Reading a nanobody's interface with a RelE/ParE family toxin

The target is a type II toxin-antitoxin system toxin of the RelE/ParE family, from Endozoicomonas.

Target sequence: MKVRLSVAARDDYRKIATYLDEHCPAVTDRILDTLKFNLDRLQDHPMAGNKVGRYRKIQVVGTPYVMYYLLTTSELLVVRIFHEKQKR

Starting nanobody: EVQLVESGGGLVQAGGSLRLSCAASGRTPSLEYMGWFRQAPGKERTFVARIELEENRTYYADSVKGRFTISRDNAKNTVYLQMNSLKPEDTAIYYCAAHFITEDGTLSGYWGQGTQVTVSS

Backbone model:
């Protein structure tokens, strides 16, 4: 199954990287690598997230981040990446 | 695939300078982040510097601020690390890394093979 980030999720990813670089630059690459690893795992296990309406929600293991995604028959689309304590 | 190739490592006396290069080659999409990490013998790999390539914002580990400068060649997919006032504790294998998102939204990351920097007292 193909996994990709929506435009909004790409912006979320970039904002996470910028925030980490401004506050904790030593950890940025570890967090980004962990996001990649969890996306690769999700490609193999697309149903792993909990249903929340039409979305699925999954904790990014090893980080404080949560991904929201949609499933189709051929694609997994990450729609948002939020910090677990983030209120929107 | 993207390939990252480091060069410019070597042996230098304390107080000296070296310039490392990292060239990205292959079927490269737009790169977003490139950076340098180092690993001393028996220790974990640690962050040295990163450049965000859209706006050329730079970030450094505290241990190298004021001594090292990360930069890019505007005409090339190449990033440099100018290392001045080198100390024996800077001795390590220096790795280049890149992170990017392809035009179709796929997240990718690559690491180079590393180049040795040895600073003698």
């Amino acid at each position: 199954m193909k996994v990709r980030l929506s435009v909004a999720a790409r912006d979320d990813y970039r904002k996470i990287a910028t925030y980490l670089d401004e506050h904790c630059p030593a950890v940025t690459d570890r967090i980004l690598d962990t996001l990649k690893f969890n996306l690769d795992r999700l490609q193999d296990h697309p149903m792993a997230g909990n249903k929340v309406g039409r979305y699925r929600k999954i904790q990014v293991v090893g980080t404080p981040y949560v991904m929201y995604y949609l499933l189709t028959t051929s694609e997994l689309l990450v729609v948002r990446i939020f910090h677990e304590k983030q209120k929107r | 695939e993207v390939q990252l190739v480091e060069s410019g490592g070597g042996l230098v006396q304390a107080g000296g300078s070296l310039r490392l290069s990292c060239a990205a080659s292959g079927r490269t999409p737009s790169l977003e982040y490139m950076g340098w990490f180092r690993q001393a013998p028996g220790k974990e790999r640690t962050f040295v510097a990163r450049i965000e390539l859209e706006e050329n914002r730079t970030y450094y580990a505290d241990s190298v601020k004021g001594r090292f400068t990360i930069s890019r060649d505007n005409a090339k997919n190449t990033v440099y690390l100018q290392m001045n006032s080198l100390k024996p504790e800077d001795t390590a294998i220096y790795y280049c890394a890149a992170h990017f998102i392809t035009e179709d939204g796929t997240l990718s990351g690559y690491w180079g093979q590393g180049t040795q920097v040895t600073v003698s007292s």

The site spans a strand around target Leu5 and helical residues from Arg10 to Leu39, mixing charged and hydrophobic side chains. Numbering is sequential along each chain, with no antibody scheme. All structures and binding outcomes here are computed, and none has been measured. Mutations are always in the binder, and each mutant is built on and compared with the reference, the best design so far.

With lysine in place of Tyr59 and tyrosine in place of Asp104, is predicted binding better, worse or the same?

Result: Much worse. Tyr59 in CDR2 rests against target Asp21 and Glu22, while Asp104 in CDR3 forms a salt bridge with target Lys2. The mutant has no reliable pose, and either change could be responsible.

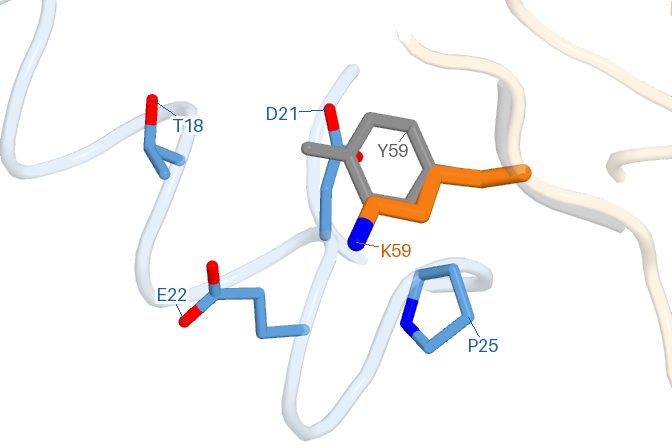
Lysine in place of Tyr59, overlaid on the reference pose by target Asp21 and Glu22, with the old side chain gray, the new orange and the target blue. Here and below, any dashes link polar atoms that lie close in one sampled model; only those that persist from model to model count as bonds in the text.

Evaluate proline in place of Arg57 and isoleucine in place of Thr102: better binder, worse binder or equivalent?

Result: A far worse binder is predicted. The originals only graze target Thr18 and Arg10, respectively, so contacts do not explain why the mutant cannot be placed confidently. Proline may distort CDR2.

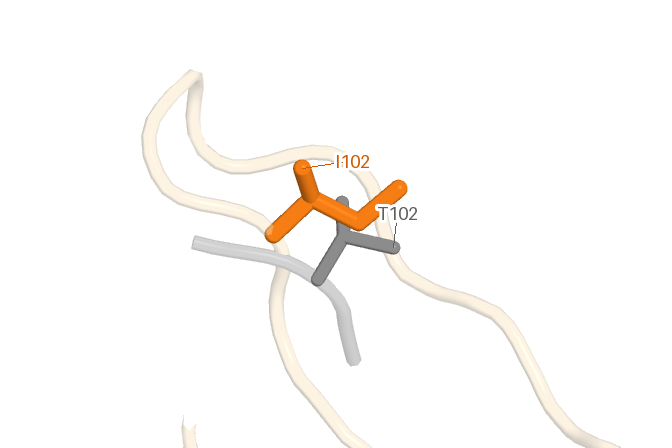
Isoleucine in place of Thr102, with no target residue near enough to draw.

How should the mutant with tyrosine in place of Arg50 rank?

Result: Far below the reference in predicted binding. Arg50 in CDR2 forms salt bridges with target Asp21 and Asp29, and hydrogen bonds with target Thr28 and the Pro25 backbone. Neutral tyrosine cannot pair with both acids, which probably explains why no dependable pose remains.

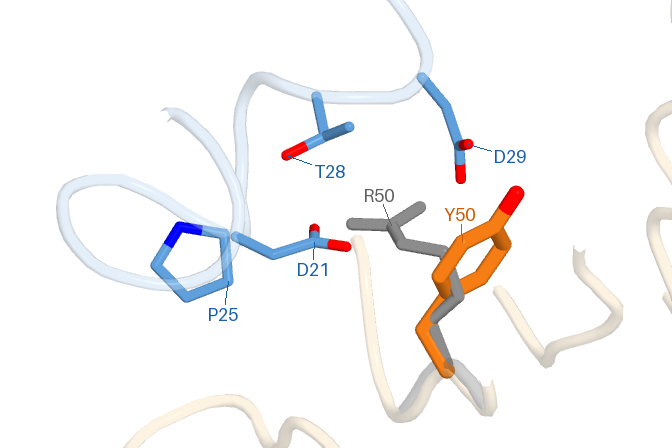
Tyrosine in place of Arg50, overlaid on the reference pose by target Asp21, Thr28 and Asp29.

Is it true, as a colleague thinks, that glutamate in place of Asp104, valine in place of Gly105 and aspartate in place of Ser108 weaken predicted binding?

Result: Yes, greatly, and the pose becomes uncertain. In the reference, Asp104 pairs with target Lys2, Ser108 brushes target Lys36, and Gly105 hydrogen-bonds backbone to backbone with target Leu5. Branched valine may crowd that close approach, though its effect is not isolated.

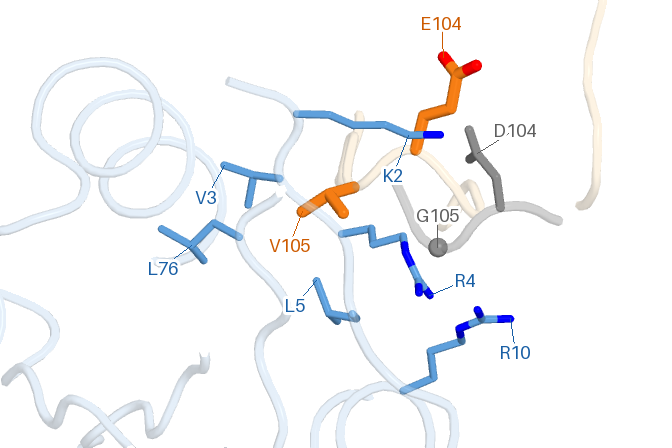
Valine in place of Gly105 and glutamate in place of Asp104, overlaid on the reference pose by target Lys2, Arg4 and Leu5.

What is the verdict on leucine in place of Arg50 with glutamine in place of both Thr102 and Gly105?

Result: Strongly unfavorable for predicted binding, with no trustworthy pose. Thr102 contributes little contact, but leucine removes the charge between target Asp21 and Asp29, and glutamine adds bulk beside target Leu5. Either could be costly.

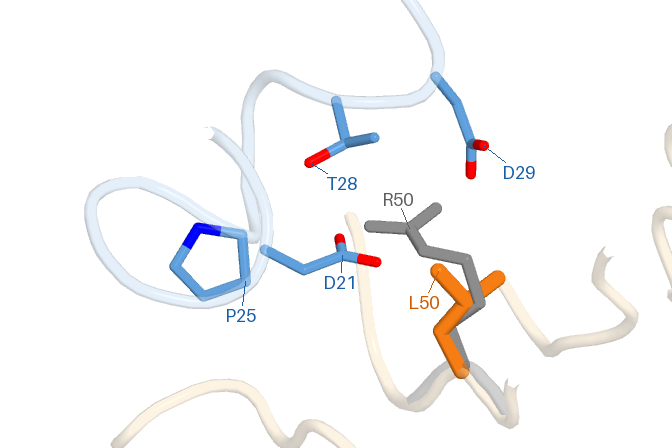
Leucine in place of Arg50, overlaid on the reference pose by target Asp21 and Asp29.

Could histidine in place of Tyr59 and isoleucine in place of Leu107 give a tighter hold?

Result: No, a much looser hold is predicted, without a settled pose. Leu107 in CDR3 nestles against target Tyr13, Lys36 and Leu39. Isoleucine's earlier branch may fit poorly there, or histidine may cover target Asp21 and Glu22 less well than tyrosine.

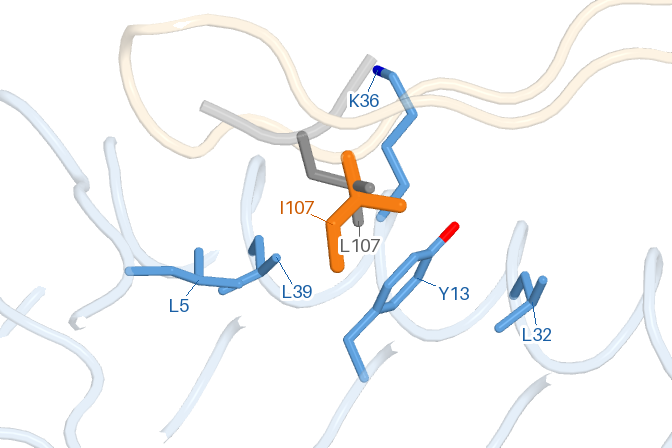
Isoleucine in place of Leu107, with target Tyr13, Lys36 and Leu39.

With only glutamate in place of Asp104, is predicted binding better, worse or the same?

Result: Better, making this the new reference. The salt bridge to target Lys2 disappears, and Glu104 merely skims target Arg4 and Arg10. However, binder Leu107 gains packing against target Leu5 and Leu35, so the loop may seat better. The earlier triple mutant containing Glu104 therefore probably suffers from its other mutations.

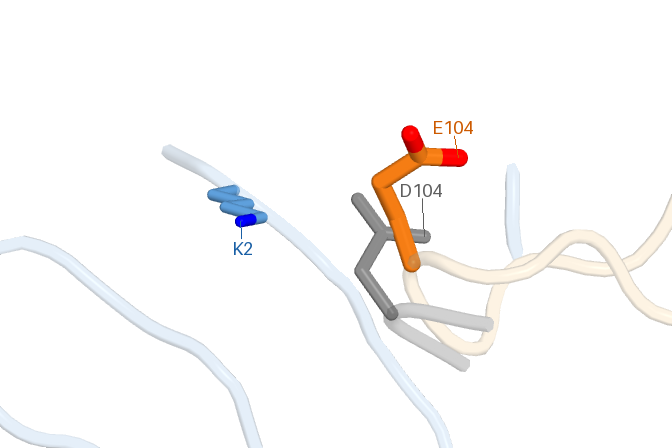
Glutamate in place of Asp104, with target Lys2.

Evaluate histidine in place of Arg50, lysine in place of Tyr59 and aspartate in place of Phe100: better, worse or equivalent?

Result: A far worse binder is predicted, with no credible pose. Phe100 has no steady contact to lose, but Arg50 and Tyr59 both meet target Asp21. Short, mostly neutral histidine seems unlikely to replace arginine's salt bridges.

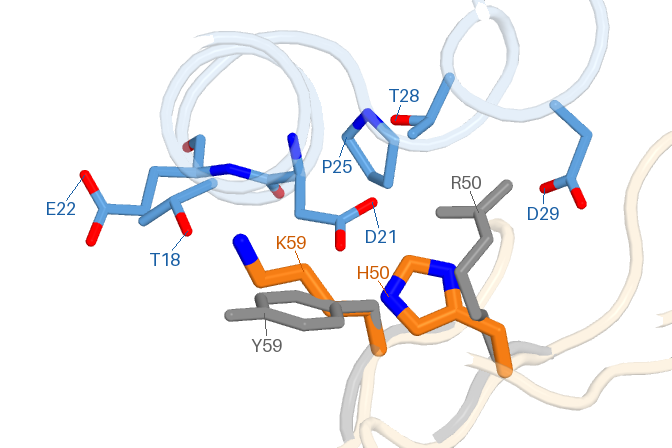
Histidine in place of Arg50 and lysine in place of Tyr59, overlaid on the reference pose by target Asp21, Glu22 and Asp29.

How should leucine in place of Tyr33, with proline in place of both Ile101 and Gly109, rank?

Result: Far below the reference in predicted binding, with the pose unresolved. Tyr33 in CDR1 lies against target Ala17, Ile101 against target Arg10 and Tyr13, and Gly109 near target Lys36. Two prolines may bend CDR3 out of shape.

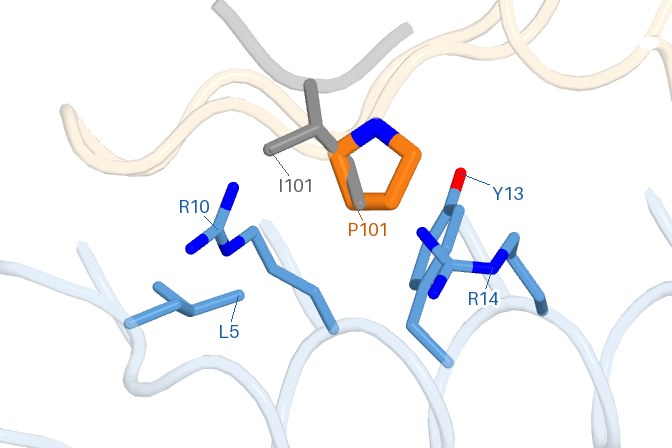
Proline in place of Ile101, with target Arg10, Tyr13 and Arg14.

Is it true, as a colleague thinks, that tyrosine in place of Glu52 and lysine in place of Gly109 weaken predicted binding?

Result: No, it strengthens, and this mutant becomes the reference. Neither original residue engages the target much. Tyr52 in CDR2 now packs against target Ala17 and Asp21, hydrogen-bonding to the former's backbone and to the latter. Lys109 forms salt bridges with target Asp29 and Asp33. Both plausibly suit this acidic surface, outweighing Tyr33's lost packing and Arg50's lost hydrogen bonds to target Pro25 and Thr28.

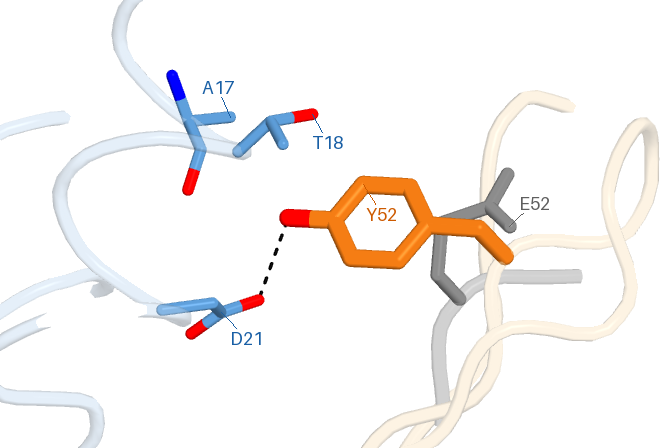
Tyrosine in place of Glu52, with target Ala17, Thr18 and Asp21.

What is the verdict on proline in place of Tyr52 and valine in place of Ile101?

Result: Strongly unfavorable for predicted binding. Pro52 keeps none of tyrosine's contacts. Ile101 spans target Arg10, Tyr13 and Arg14, whereas shorter valine reaches only Arg10. A new salt bridge from binder Arg57 to target Glu22 apparently cannot compensate.

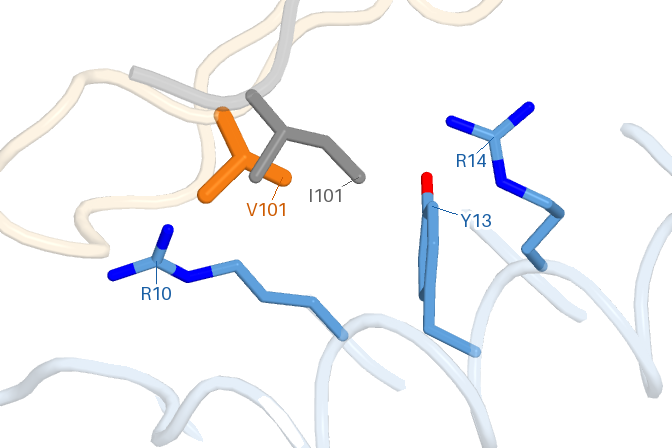
Valine in place of Ile101, with target Arg10, Tyr13 and Arg14.

Could histidine in place of Glu32 and asparagine in place of Tyr52 give a tighter hold?

Result: No, a looser hold is predicted. His32 in CDR1 loses glutamate's salt bridge to target Arg14, although binder Glu54 picks one up. Asn52 only brushes target Thr18, suggesting that a small polar group cannot replace the ring against target Ala17 and Asp21.

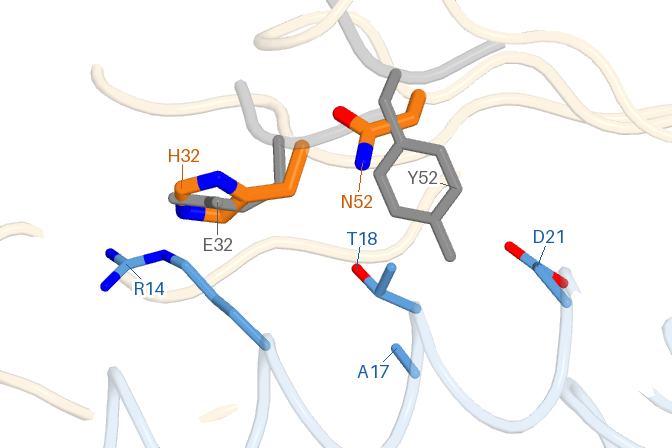
Asparagine in place of Tyr52 and histidine in place of Glu32, with target Arg14, Ala17 and Asp21.

With asparagine in place of Tyr52, leucine in place of Ile101 and aspartate in place of Glu104, is predicted binding better, worse or the same?

Result: Worse. Asn52 again forfeits the ring's contacts, and Asp104 regains no salt bridge to target Lys2. Leu101, like valine, packs only against target Arg10, so isoleucine's shape may matter as much as its size.

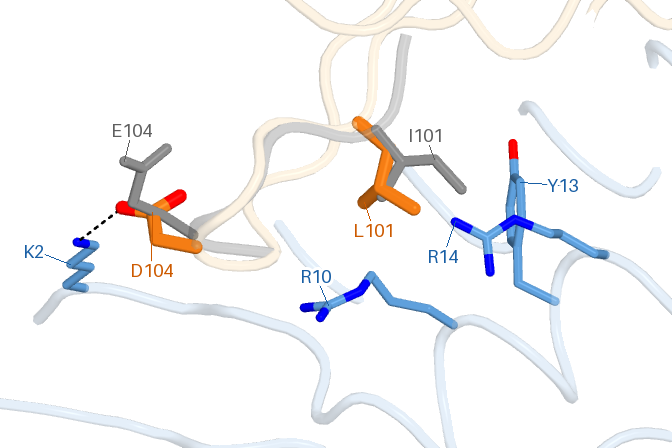
Leucine in place of Ile101 and aspartate in place of Glu104, with target Lys2, Arg10, Tyr13 and Arg14.

Evaluate glycine in place of Tyr59: better binder, worse binder or equivalent?

Result: A far worse binder is predicted. Packing against target Asp21 and Glu22 vanishes, the pose shifts, and binder Ile101 leaves target Arg14. This lone mutation suggests that the ring helps position the whole nanobody.

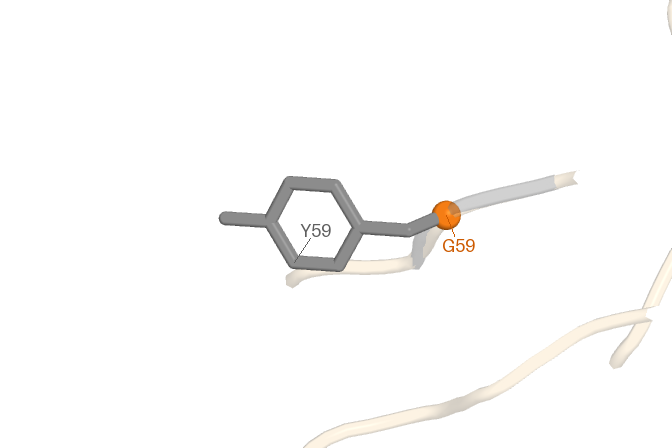
Glycine in place of Tyr59, with the reference overlaid on the new pose and no target residue near enough to draw.

How should isoleucine in place of Tyr33, glycine in place of Asn56 and arginine in place of His99 rank?

Result: Above the reference in predicted binding, so all three carry forward. His99 has no steady contact in the reference. Arg99 in CDR3 forms salt bridges with target Asp29 and Asp33, hydrogen-bonds to the Asp29 backbone and lies against target Leu32, while binder Lys109 releases Asp29. Positions 33 and 56 make little or no contact before or after, so arginine is the likeliest contributor, though untested alone.

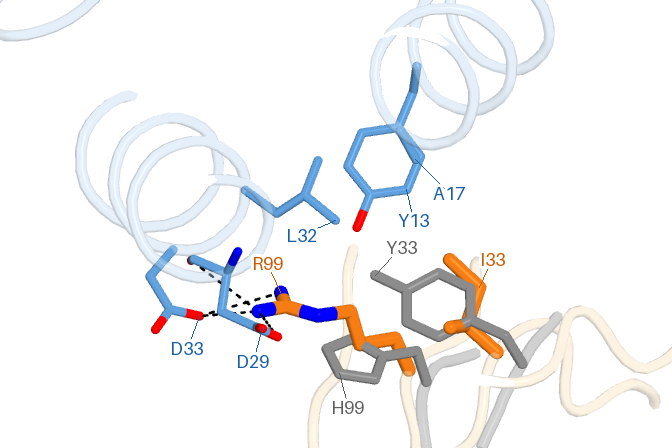
Arginine in place of His99 and isoleucine in place of Tyr33, with target Ala17, Asp29, Leu32 and Asp33.

Is it true, as a colleague thinks, that arginine in place of Glu32, tyrosine in place of Arg50 and alanine in place of Gly105 weaken predicted binding?

Result: Yes, greatly, and the pose moves. Arg32 brings a like charge to target Arg14, ending that salt bridge. Tyr50 hydrogen-bonds to target Asp21 but loses both of arginine's salt bridges, and Ala105 loses the backbone bond to target Leu5. All three may contribute.

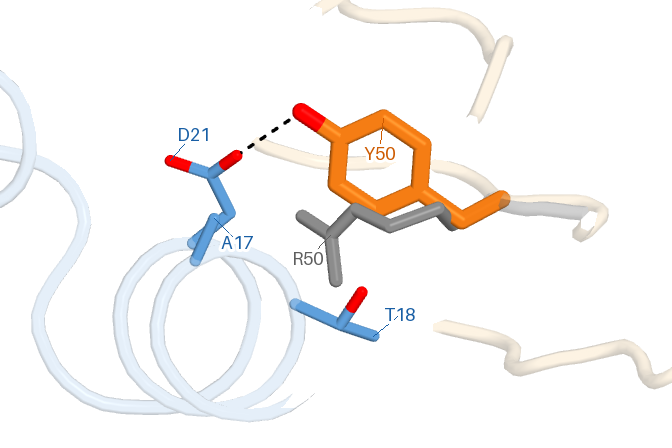
Tyrosine in place of Arg50, with the reference overlaid on the new pose by target Ala17, Thr18 and Asp21.

What is the verdict on serine in place of Pro29, threonine in place of Phe100 and serine in place of Glu103?

Result: Favorable. Predicted binding improves, giving a new reference. Positions 29 and 100 lack steady contacts before and after. Where Glu103 only grazes target Arg10, Ser103 makes a backbone hydrogen bond with it. Binder Glu104 gains packing and a backbone hydrogen bond with target Arg4, and Leu107 trades packing on target Lys36 for Leu5. CDR3 may settle closer to the strand, but no single mutation can be credited.

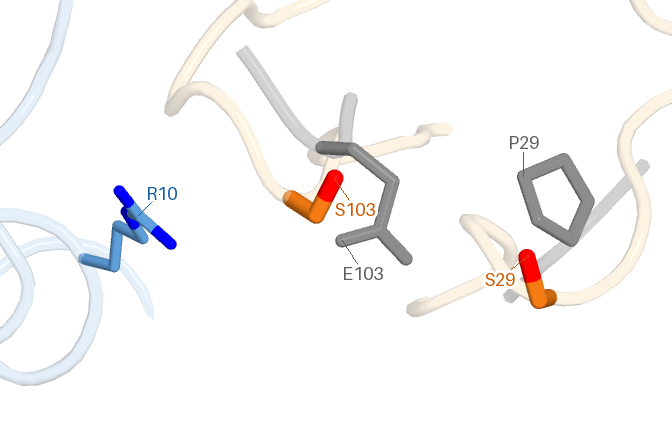
Serine in place of both Glu103 and Pro29, with target Arg10.

Could serine in place of Arg99, valine in place of Ile101 and isoleucine in place of Thr106 give a tighter hold?

Result: No, a much looser hold is predicted. Ser99 loses the salt bridges to target Asp29 and Asp33, and Val101 loses target Tyr13. Ile106 adds packing against target Lys2 and Arg4, where threonine only brushes Val3, but apparently too little to compensate.

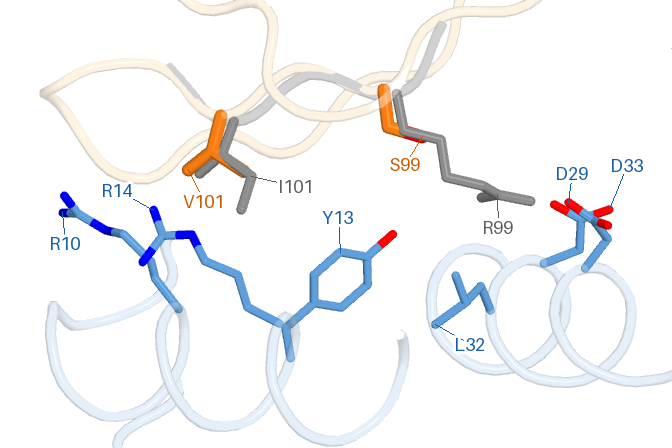
Serine in place of Arg99 and valine in place of Ile101, with target Arg10, Tyr13, Asp29 and Asp33.

With glycine in place of Arg57, is predicted binding better, worse or the same?

Result: About the same, so the reference stays. Arg57 only skims target Thr18, and glycine makes no steady contact. This side chain seems dispensable, even though binder Tyr59 loses a hydrogen bond to target Glu22 and Glu104 some packing.

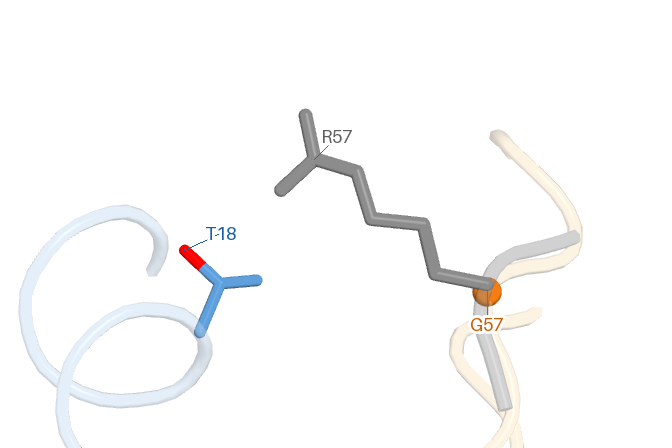
Glycine in place of Arg57, with target Thr18.

The best design carries Ser29, Ile33, Tyr52, Gly56, Arg99, Thr100, Ser103, Glu104 and Lys109. It is predicted to bind far better than the start, with a confidently modelled interface.

Final nanobody: EVQLVESGGGLVQAGGSLRLSCAASGRTSSLEIMGWFRQAPGKERTFVARIYLEEGRTYYADSVKGRFTISRDNAKNTVYLQMNSLKPEDTAIYYCAARTITSEGTLSKYWGQGTQVTVSS

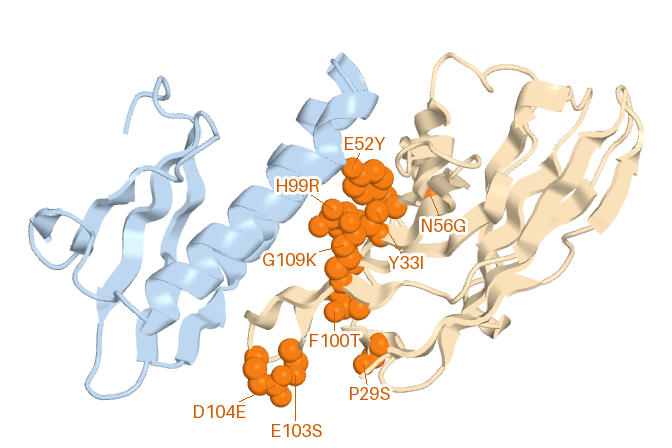
The final complex, with the target pale blue, the binder pale orange and the changed side chains as orange spheres.

The predictions favor long, positive side chains facing the target's acids: binder Arg50 at Asp21 and Asp29, Arg99 at Asp29 and Asp33, and Lys109 at Asp33. Binder Glu32 supplies the opposite charge for target Arg14. Tyrosines at binder positions 52 and 59 cover the target helix from Ala17 to Glu22, and framework Phe37 and Phe47 rest against target Asp29 and Pro25.

In CDR3, they favor Ile101 against target Arg10 and Tyr13, Leu107 against target Leu5, Tyr13 and Leu39, and backbone hydrogen bonds from Ser103, Glu104 and Gly105. They argue against replacing Arg50 or stripping Tyr59 of its ring. On weaker evidence from combined mutations, they also disfavor shrinking Tyr52 or Arg99, reshaping Ile101, enlarging Gly105 and adding prolines to the binding loops.